# Designing a minibinder for a LysR substrate-binding domain

The starting design is a helical minibinder of 76 residues that sits mainly against a helical stretch of its target, a LysR substrate-binding domain-containing protein from Erysipelotrichales.

Target sequence: MKRSDFFTKEHDILHITSNAHTYPLSALNKTELLLRPLSHNNLNTVINGTLFSGNGYEPLNIYLRLQFQDGINEDLLLTPQPVIRHNLDYYEMVRRGRRLQEILNYWLKEIEATAKTAAQPR

Starting binder: SALQRAKARLFEALQRGGASNEEIIRLLQVLDKAVERVVDEEARRQGYSPEERMDRIEERFARAVGRVLARYRANQ

Here is the predicted structure of the unmutated complex.
């Protein structure tokens, strides 16, 4: 997996690879990992290694949701093909999503530091 | 090396069966940290940007997991 398969950054502009949409990076409010069973259209949230609802054997698509200001969402599909919970493919996709969240957080902290109101790392 | 040990531990857990989700996640986290250490040494020597560092971590992690999975599937 390459980060550029999902998004790239030019200065403070985030470019979404799949649809060519662009956003100021500062407009990004939060990111979430969402698990979506193929038998359902509802998305759920993955939180720090806790797996969410489903019977555990359904094929899942995993998305990284980028939530921007004004309620705009970009859902980035991380799974090139659906994965089964409890397989290494599933854990690899979740890890991929968390790494993408990490680089986005680094970029946001850089913008915050440039604004002179630096937040201390926790 | 810590990378080779992390790969071996993951393979052993898969081969043995019965590993919990929490154990698999922990072994993947150990592998991830081992990959990160190797890449950070390279980054220190070559001056990788944060973007390059992340891309290298992802590439090496995916390769390590892929090799473990291929070995495990070959034994099925």
């Amino acid at each position: 997996m390459k980060r550029s398969d999902f998004f790239t950054k030019e200065h403070d502009i985030l470019h979404i690879t799949s649809n060519a949409h662009t956003y100021p990076l500062s407009a990004l409010n939060k990111t979430e990992l969402l698990l979506r069973p193929l038998s359902h259209n509802n998305l759920n949230t993955v939180i720090n290694g806790t797996l969410f609802s489903g019977n555990g054997y359904e094929p899942l698509n995993i998305y990284l949701r980028l939530q921007f200001q004004d309620g705009i969402n970009e859902d980035l599909l991380l799974t090139p093909q659906p994965v089964i919970r409890h397989n290494l493919d599933y854990y690899e996709m979740v890890r991929r999503g968390r790494r993408l969240q990490e680089i986005l957080n680094y970029w946001l902290k850089e913008i915050e530091a440039t604004a002179k109101t630096a937040a201390q790392p926790r | 090396s810590a990378l080779q040990r992390a790969k071996a531990r993951l393979f052993e857990a898969l081969q043995r069966g019965g590993a919990s989700n929490e154990e698999i996640i922990r072994l993947l986290q150990v592998l991830d940290k081992a990959v990160e250490r190797v890449v950070d040494e390279e980054a220190r020597r070559q001056g990788y940007s944060p973007e390059e560092r992340m891309d290298r971590i992802e590439e090496r992690f995916a390769r390590a997991v892929g090799r473990v999975l291929a070995r495990y599937r070959a034994n099925q």

At one end of the interface, binder Leu10, Leu14, Ile24, Ile25, Leu28 and Leu69 gather around target Leu88 and Tyr91. In the middle, binder Asp32, Glu36 and Glu58 form salt bridges with the target's Arg95 and Arg99 pair. At the other end, helix 3 reaches target Arg3, Ile103 and Trp107.

None of these binders was made or tested, so all structures and outcomes are predictions. Each round mutates the best binder so far, called the reference.

1. Q: Are Leu28Val, Asp32Ala and Arg73Asn together beneficial, detrimental or neutral? A: Strongly detrimental, by prediction. On helix 2, Leu28 rests against target Leu88 and Tyr91, while Asp32 pairs with target Arg95 and Arg99. Arg73, on helix 3, has no lasting partner. The variant cannot be placed reliably, but valine's shorter reach and alanine's lack of charge plausibly weaken two patches at once.

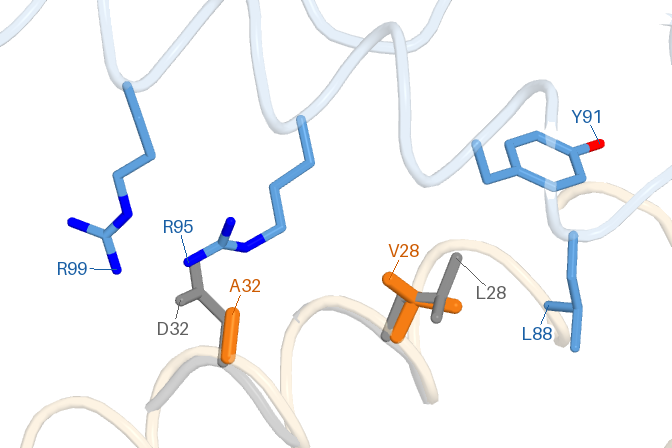
Leu28Val and Asp32Ala overlaid on the reference pose near target Leu88, Tyr91, Arg95 and Arg99, with old side chains gray, new ones orange and target residues blue. Dashes in these pictures mark polar contacts in a single prediction; the discussion ignores those that don't recur across predictions.

2. Q: Up, down or flat: where do Asp55Gln and Phe61Lys send predicted binding? A: Far down. In the reference, these helix 3 residues make a salt bridge to target Arg3 and lie against target Arg95, respectively. No dependable pose emerges for the variant. Glutamine gives up the negative charge and lysine would bring a positive one beside an arginine, so either could be responsible.

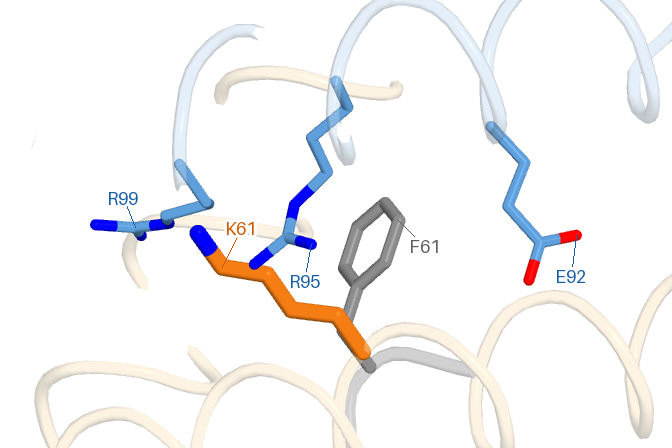
Phe61Lys overlaid on the reference pose, with target Glu92, Arg95 and Arg99.

3. Q: If Ile25Leu, Asp32Glu and Arg73Tyr were the only differences from the reference, would binding stay the same? A: No, it is predicted to fall sharply. Ile25 normally touches target Tyr91, Asp32 bridges the target's central arginines, and Arg73 has no steady contact. The variant's placement is uncertain, leaving the loss unexplained. Both interface mutations preserve chemistry, which hints that shape and length matter here.

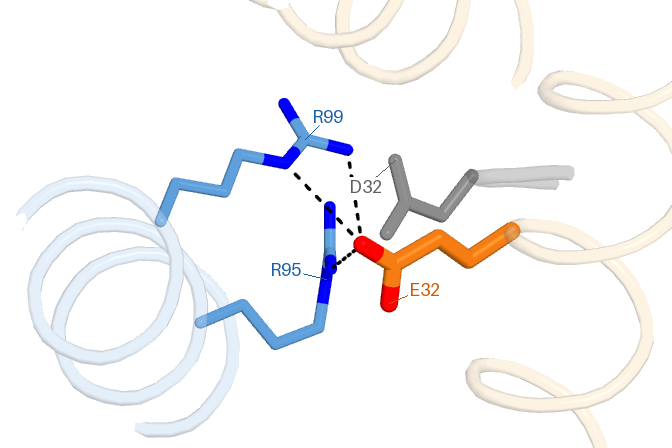
Asp32Glu beside target Arg95 and Arg99.

4. Q: Do Pro50Tyr and Arg73His strengthen or weaken the complex? A: They greatly strengthen the modelled complex. Pro50, early in helix 3, only grazes target Ile103, whereas tyrosine lies against both Ile103 and Tyr106. Binder Arg53 also ceases to sit near the like-charged target Arg99. Position 73 makes no steady contact before or after, so the added aromatic surface is the likelier cause, though it is not tested alone. Both mutations enter the reference.

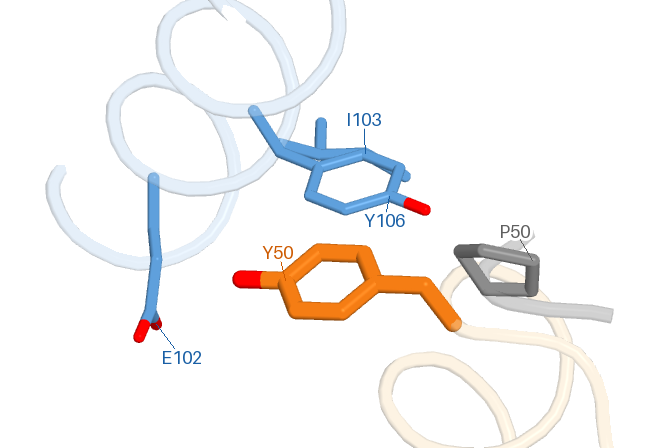
Pro50Tyr with target Glu102, Ile103 and Tyr106.

5. Q: Can I order Phe61Tyr without worrying about losing binding? A: Yes, as far as predictions go: binding should improve. The ring keeps its contact with target Arg95 and now also touches and hydrogen-bonds to target Glu92. The added hydroxyl probably explains the gain, since a carboxylate is a good acceptor. Other contacts adjust too, with binder Ile24 and Ile25 replacing Leu28 against target Leu88. Tyr61 is carried forward.

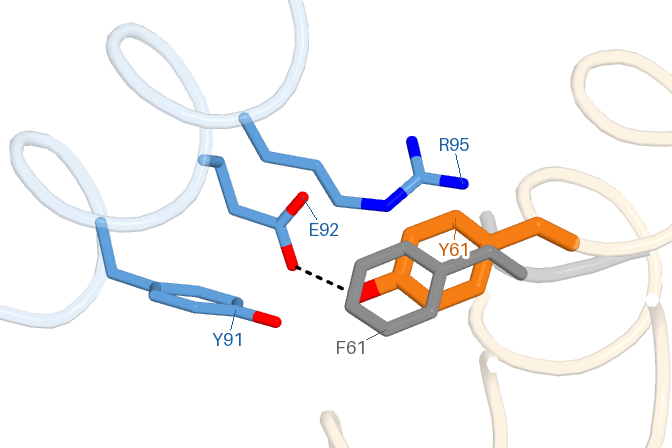
Phe61Tyr with target Tyr91, Glu92 and Arg95.

6. Q: How does a variant with Gln29Leu and Tyr61Lys stack up against the reference? A: Far behind in predicted binding. Gln29, on helix 2, leans on target Tyr91, and Tyr61 spans target Glu92 and Arg95. The new contacts cannot be read with confidence. Lysine could in principle pair with that glutamate, but losing the ring and approaching the arginine may cost more. Leucine's share is unknown.

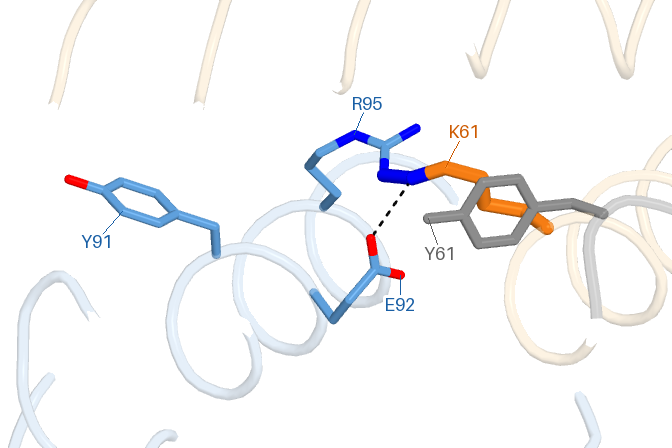
Tyr61Lys near target Tyr91, Glu92 and Arg95.

7. Q: Which label fits Val35Ile, Tyr50Pro and Tyr61Phe: beneficial, detrimental or neutral? A: Detrimental, with a large computed loss. Position 35, on helix 2, has no stable target contact either way. Pro50 still meets target Tyr106 but gives up Ile103, and Phe61 keeps target Arg95 but loses Glu92. Binder Arg53 again approaches target Arg99. This supports the value of the two tyrosines, without separating them.

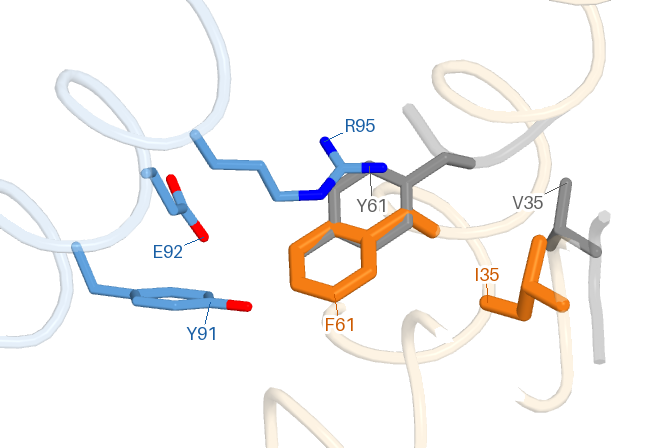
Tyr61Phe and Val35Ile, shown with target Tyr91, Glu92 and Arg95.

8. Q: Is binding up, down or flat with Ile25Leu, Leu28Ile and Glu36Asp? A: Down steeply, in the prediction. Position 25 keeps target Tyr91 but trades Leu88 for His86, while position 28 moves from target Tyr91 to Leu88. Binder Ile24 loses its hold on that leucine. Asp36 retains the salt bridge to target Arg99, so altered hydrophobic fit seems the likelier problem, although the shorter acid may contribute. Leucine and isoleucine are the same size, but they branch at different carbons.

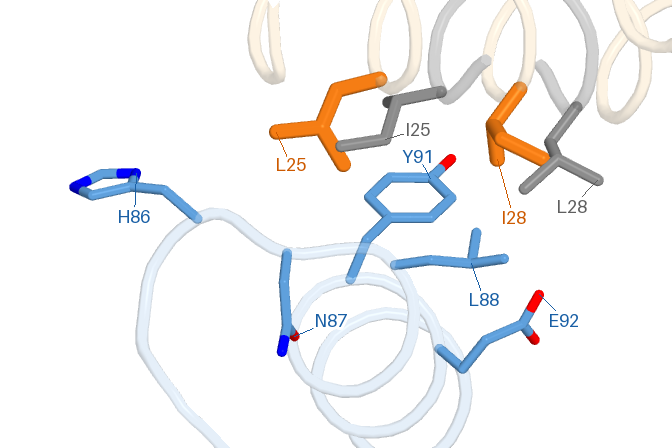
Ile25Leu and Leu28Ile among target His86, Leu88 and Tyr91.

9. Q: Would binding remain the same with only Asp32Glu, Glu36Trp and Glu58Gln changed? A: No, a large decrease is expected. All three original acids pair with target Arg99, and Asp32 and Glu58 also reach target Arg95. The variant finds no convincing position. Removing two negative charges and lengthening the third side chain probably disrupts this network.

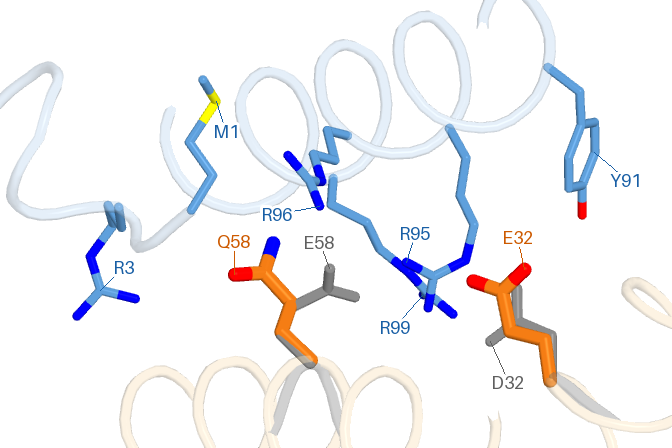
Glu58Gln and Asp32Glu overlaid on the reference pose, with target Arg3, Arg95, Arg96 and Arg99.

10. Q: Is the complex strengthened or weakened by Met54Val, Arg60Leu and Asn75Ser? A: Strengthened, according to the prediction. Of these helix 3 positions, only 54 steadily touches the target. Methionine lies against target Glu102 in the current reference, whereas valine settles on target Arg99 and Ile103. Binder Glu51 also regains target Arg3 and no longer sits near the like-charged Glu110. A compact side chain may seat the helix better, though the other mutations could help indirectly. All three join the reference.

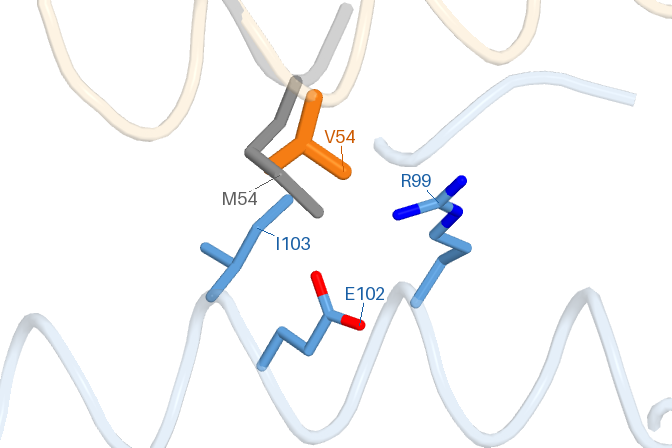
Met54Val with target Arg99, Glu102 and Ile103.

11. Q: Could I order Val54Leu with Tyr61Asp and expect to keep binding? A: No, predicted binding drops a long way. The binder shifts, and Leu54 touches target Glu102 and Ile103, leaving Arg99. Asp61 reaches target Arg99, but puts a negative charge near target Glu92, where tyrosine offers a hydrogen bond. Repulsion is a plausible cause, along with the loss of several helix 2 contacts, even though others form.

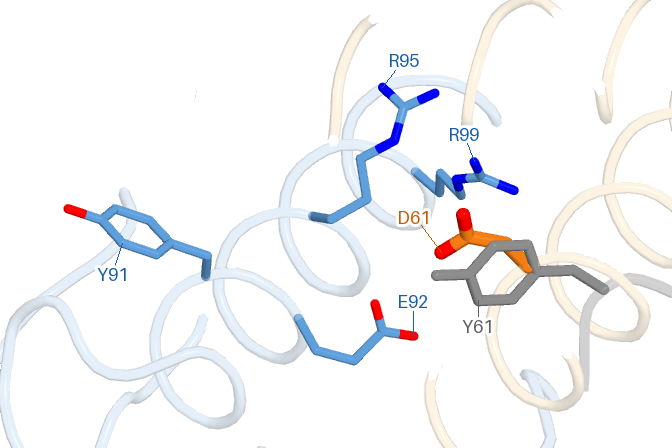
Tyr61Asp among target Tyr91, Glu92, Arg95 and Arg99.

12. Q: Where does a variant with Asp32Arg and Tyr50Glu stand against the reference? A: Far behind, as computed. Asp32 pairs with target Arg95 and Arg99, and Tyr50 now rests on target Glu102 and Tyr106. There is no trustworthy pose for the variant, but each mutation would bring like charges together: arginine beside arginines, and glutamate beside glutamate.

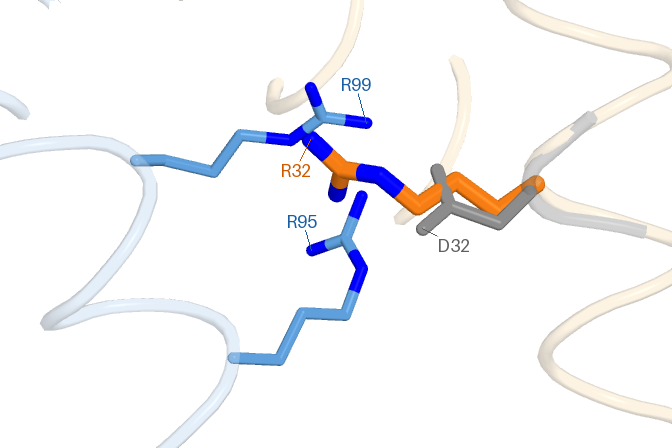
Asp32Arg overlaid on the reference pose beside target Arg95 and Arg99.

13. Q: Beneficial, detrimental or neutral: which describes Tyr50Pro, Val54Met and Tyr61Phe? A: Detrimental, by a wide predicted margin. Positions 50 and 61 lose target Glu102 and Glu92, respectively, and binder Arg53 returns to the vicinity of target Arg99. Met54 touches target Leu100 as well as Arg99 and Ile103, yet this does not rescue the design. The retained His73, Leu60 and Ser75 appear unable to sustain the gains by themselves.

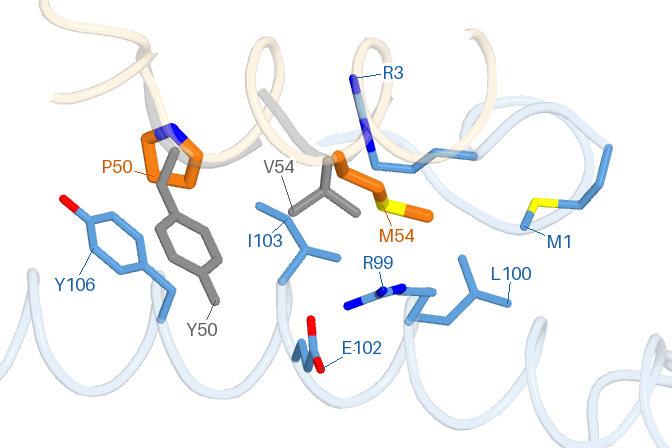
Val54Met and Tyr50Pro with target Arg99, Leu100, Glu102, Ile103 and Tyr106.

14. Q: Do Gln29Tyr, Glu51Trp and Ile57Asp leave binding up, down or flat? A: Predicted binding is far down. Gln29 touches target Tyr91, and Ile57 only brushes the target's central arginines. Glu51 nestles among target Arg3, Ile103 and Trp107, hydrogen-bonding to the last. A bulky tryptophan could spoil that arrangement, but with the variant's pose unresolved, the cause stays open.

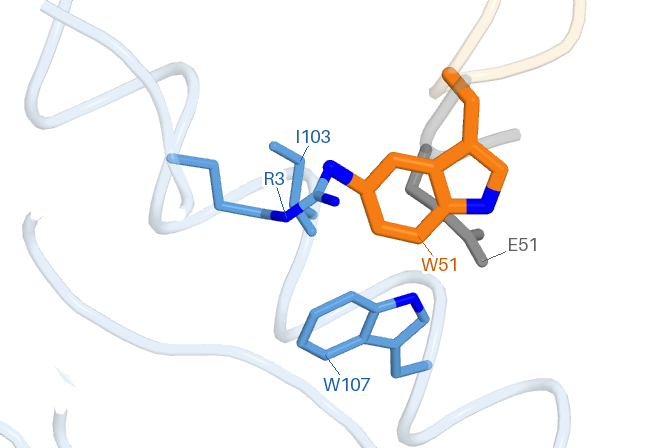
Glu51Trp beside target Arg3, Ile103 and Trp107.

15. Q: If only Ile25Ala and Glu36Lys set a variant apart, would its binding match the reference? A: No, it is expected to be much weaker. Ala25 keeps target Tyr91 but no longer reaches Leu88, and binder Leu28 and Gln29 both lose that tyrosine. Lys36 replaces a salt bridge with a like charge near target Arg99. A new hydrogen bond from binder Asn21 to target Asn87 apparently cannot compensate.

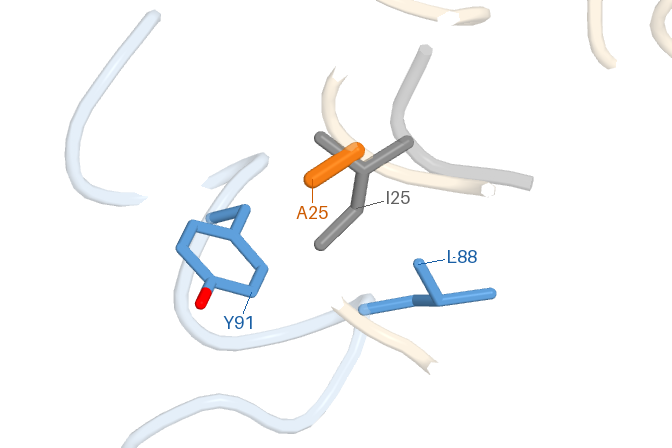
Ile25Ala with target Leu88 and Tyr91.

16. Q: Do Tyr50Phe and Glu58Ser make the complex stronger or weaker? A: Weaker in the prediction, a clear loss though smaller than the earlier ones. Phenylalanine preserves the contacts with target Glu102 and Tyr106. Serine, short and uncharged, scarcely reaches target Arg95 and Arg99, so losing Glu58's salt bridges is the likelier cause. A role for the tyrosine hydroxyl is not excluded.

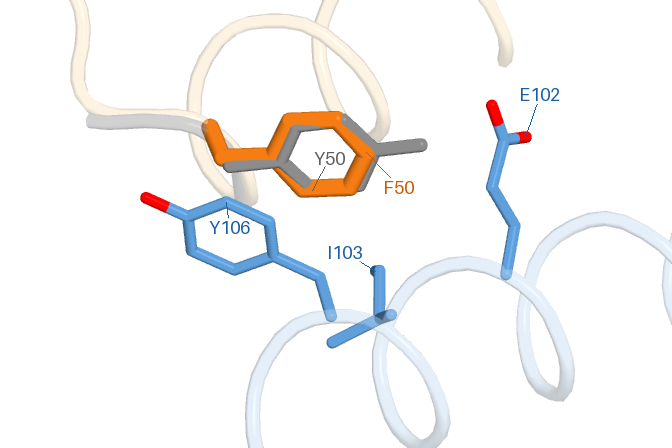
Tyr50Phe near target Glu102, Ile103 and Tyr106.

17. Q: Can I order Leu28Ile, Tyr50Trp and Tyr61Lys without fear of losing binding? A: No, a severe drop is predicted. In the reference, Leu28 meets target Tyr91, Tyr50 covers target Glu102 and Tyr106, and Tyr61 engages target Glu92 and Arg95. Like the other Lys61 variants, this one has no reliable pose. That casts suspicion on lysine, although it always arrives with other mutations.

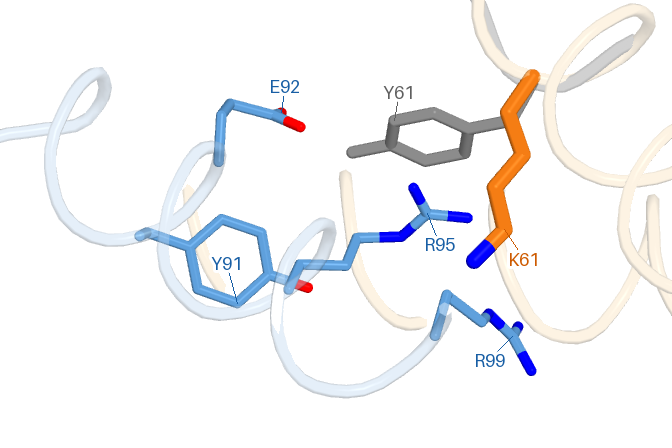
Tyr61Lys overlaid on the reference pose, with target Tyr91, Glu92, Arg95 and Arg99.

The best design is the reference from round 10, predicted to bind far better than the start. It carries Pro50Tyr, Met54Val, Arg60Leu, Phe61Tyr, Arg73His and Asn75Ser.

Final binder: SALQRAKARLFEALQRGGASNEEIIRLLQVLDKAVERVVDEEARRQGYSYEERVDRIEELYARAVGRVLARYHASQ

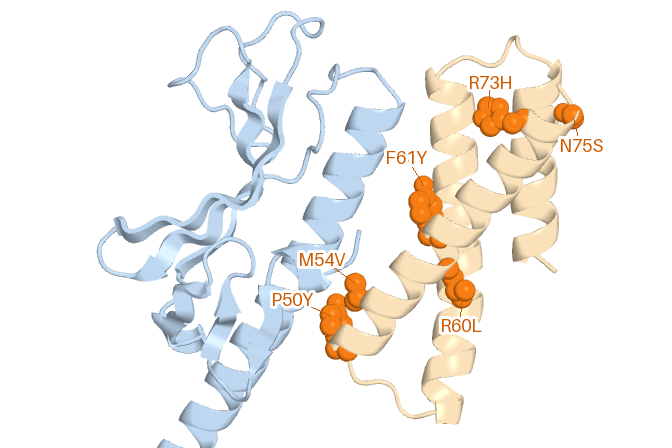
The whole final complex, with the target pale blue, the binder pale orange and side chains that differ from the start as orange spheres.

For this target, the predictions favor an acidic center with closely fitted packing on either side. Binder Asp32, Glu36 and Glu58 complement target Arg95 and Arg99. Beside them, Tyr61 offers a ring to target Arg95 and a hydrogen bond to target Glu92, and it is the one gain traced to a single mutation. On helix 2, hydrophobic Ile24, Ile25 and Leu28, flanked by Asn21 and Gln29, cover target Leu88 and Tyr91. On helix 3, the favored combination is an aromatic Tyr50 against target Tyr106, a compact Val54 against target Ile103, and acidic Glu51 and Asp55 facing target Trp107 and Arg3.

The predictions disfavor positive charge at binder positions 32 and 36, lysine or aspartate at 61, proline at 50, and removal of the interface acids. Even conservative swaps at 25, 28, 32 and 36 deserve caution. These warnings come from combined mutations, so they describe the preferred pattern more firmly than the cost of any one change.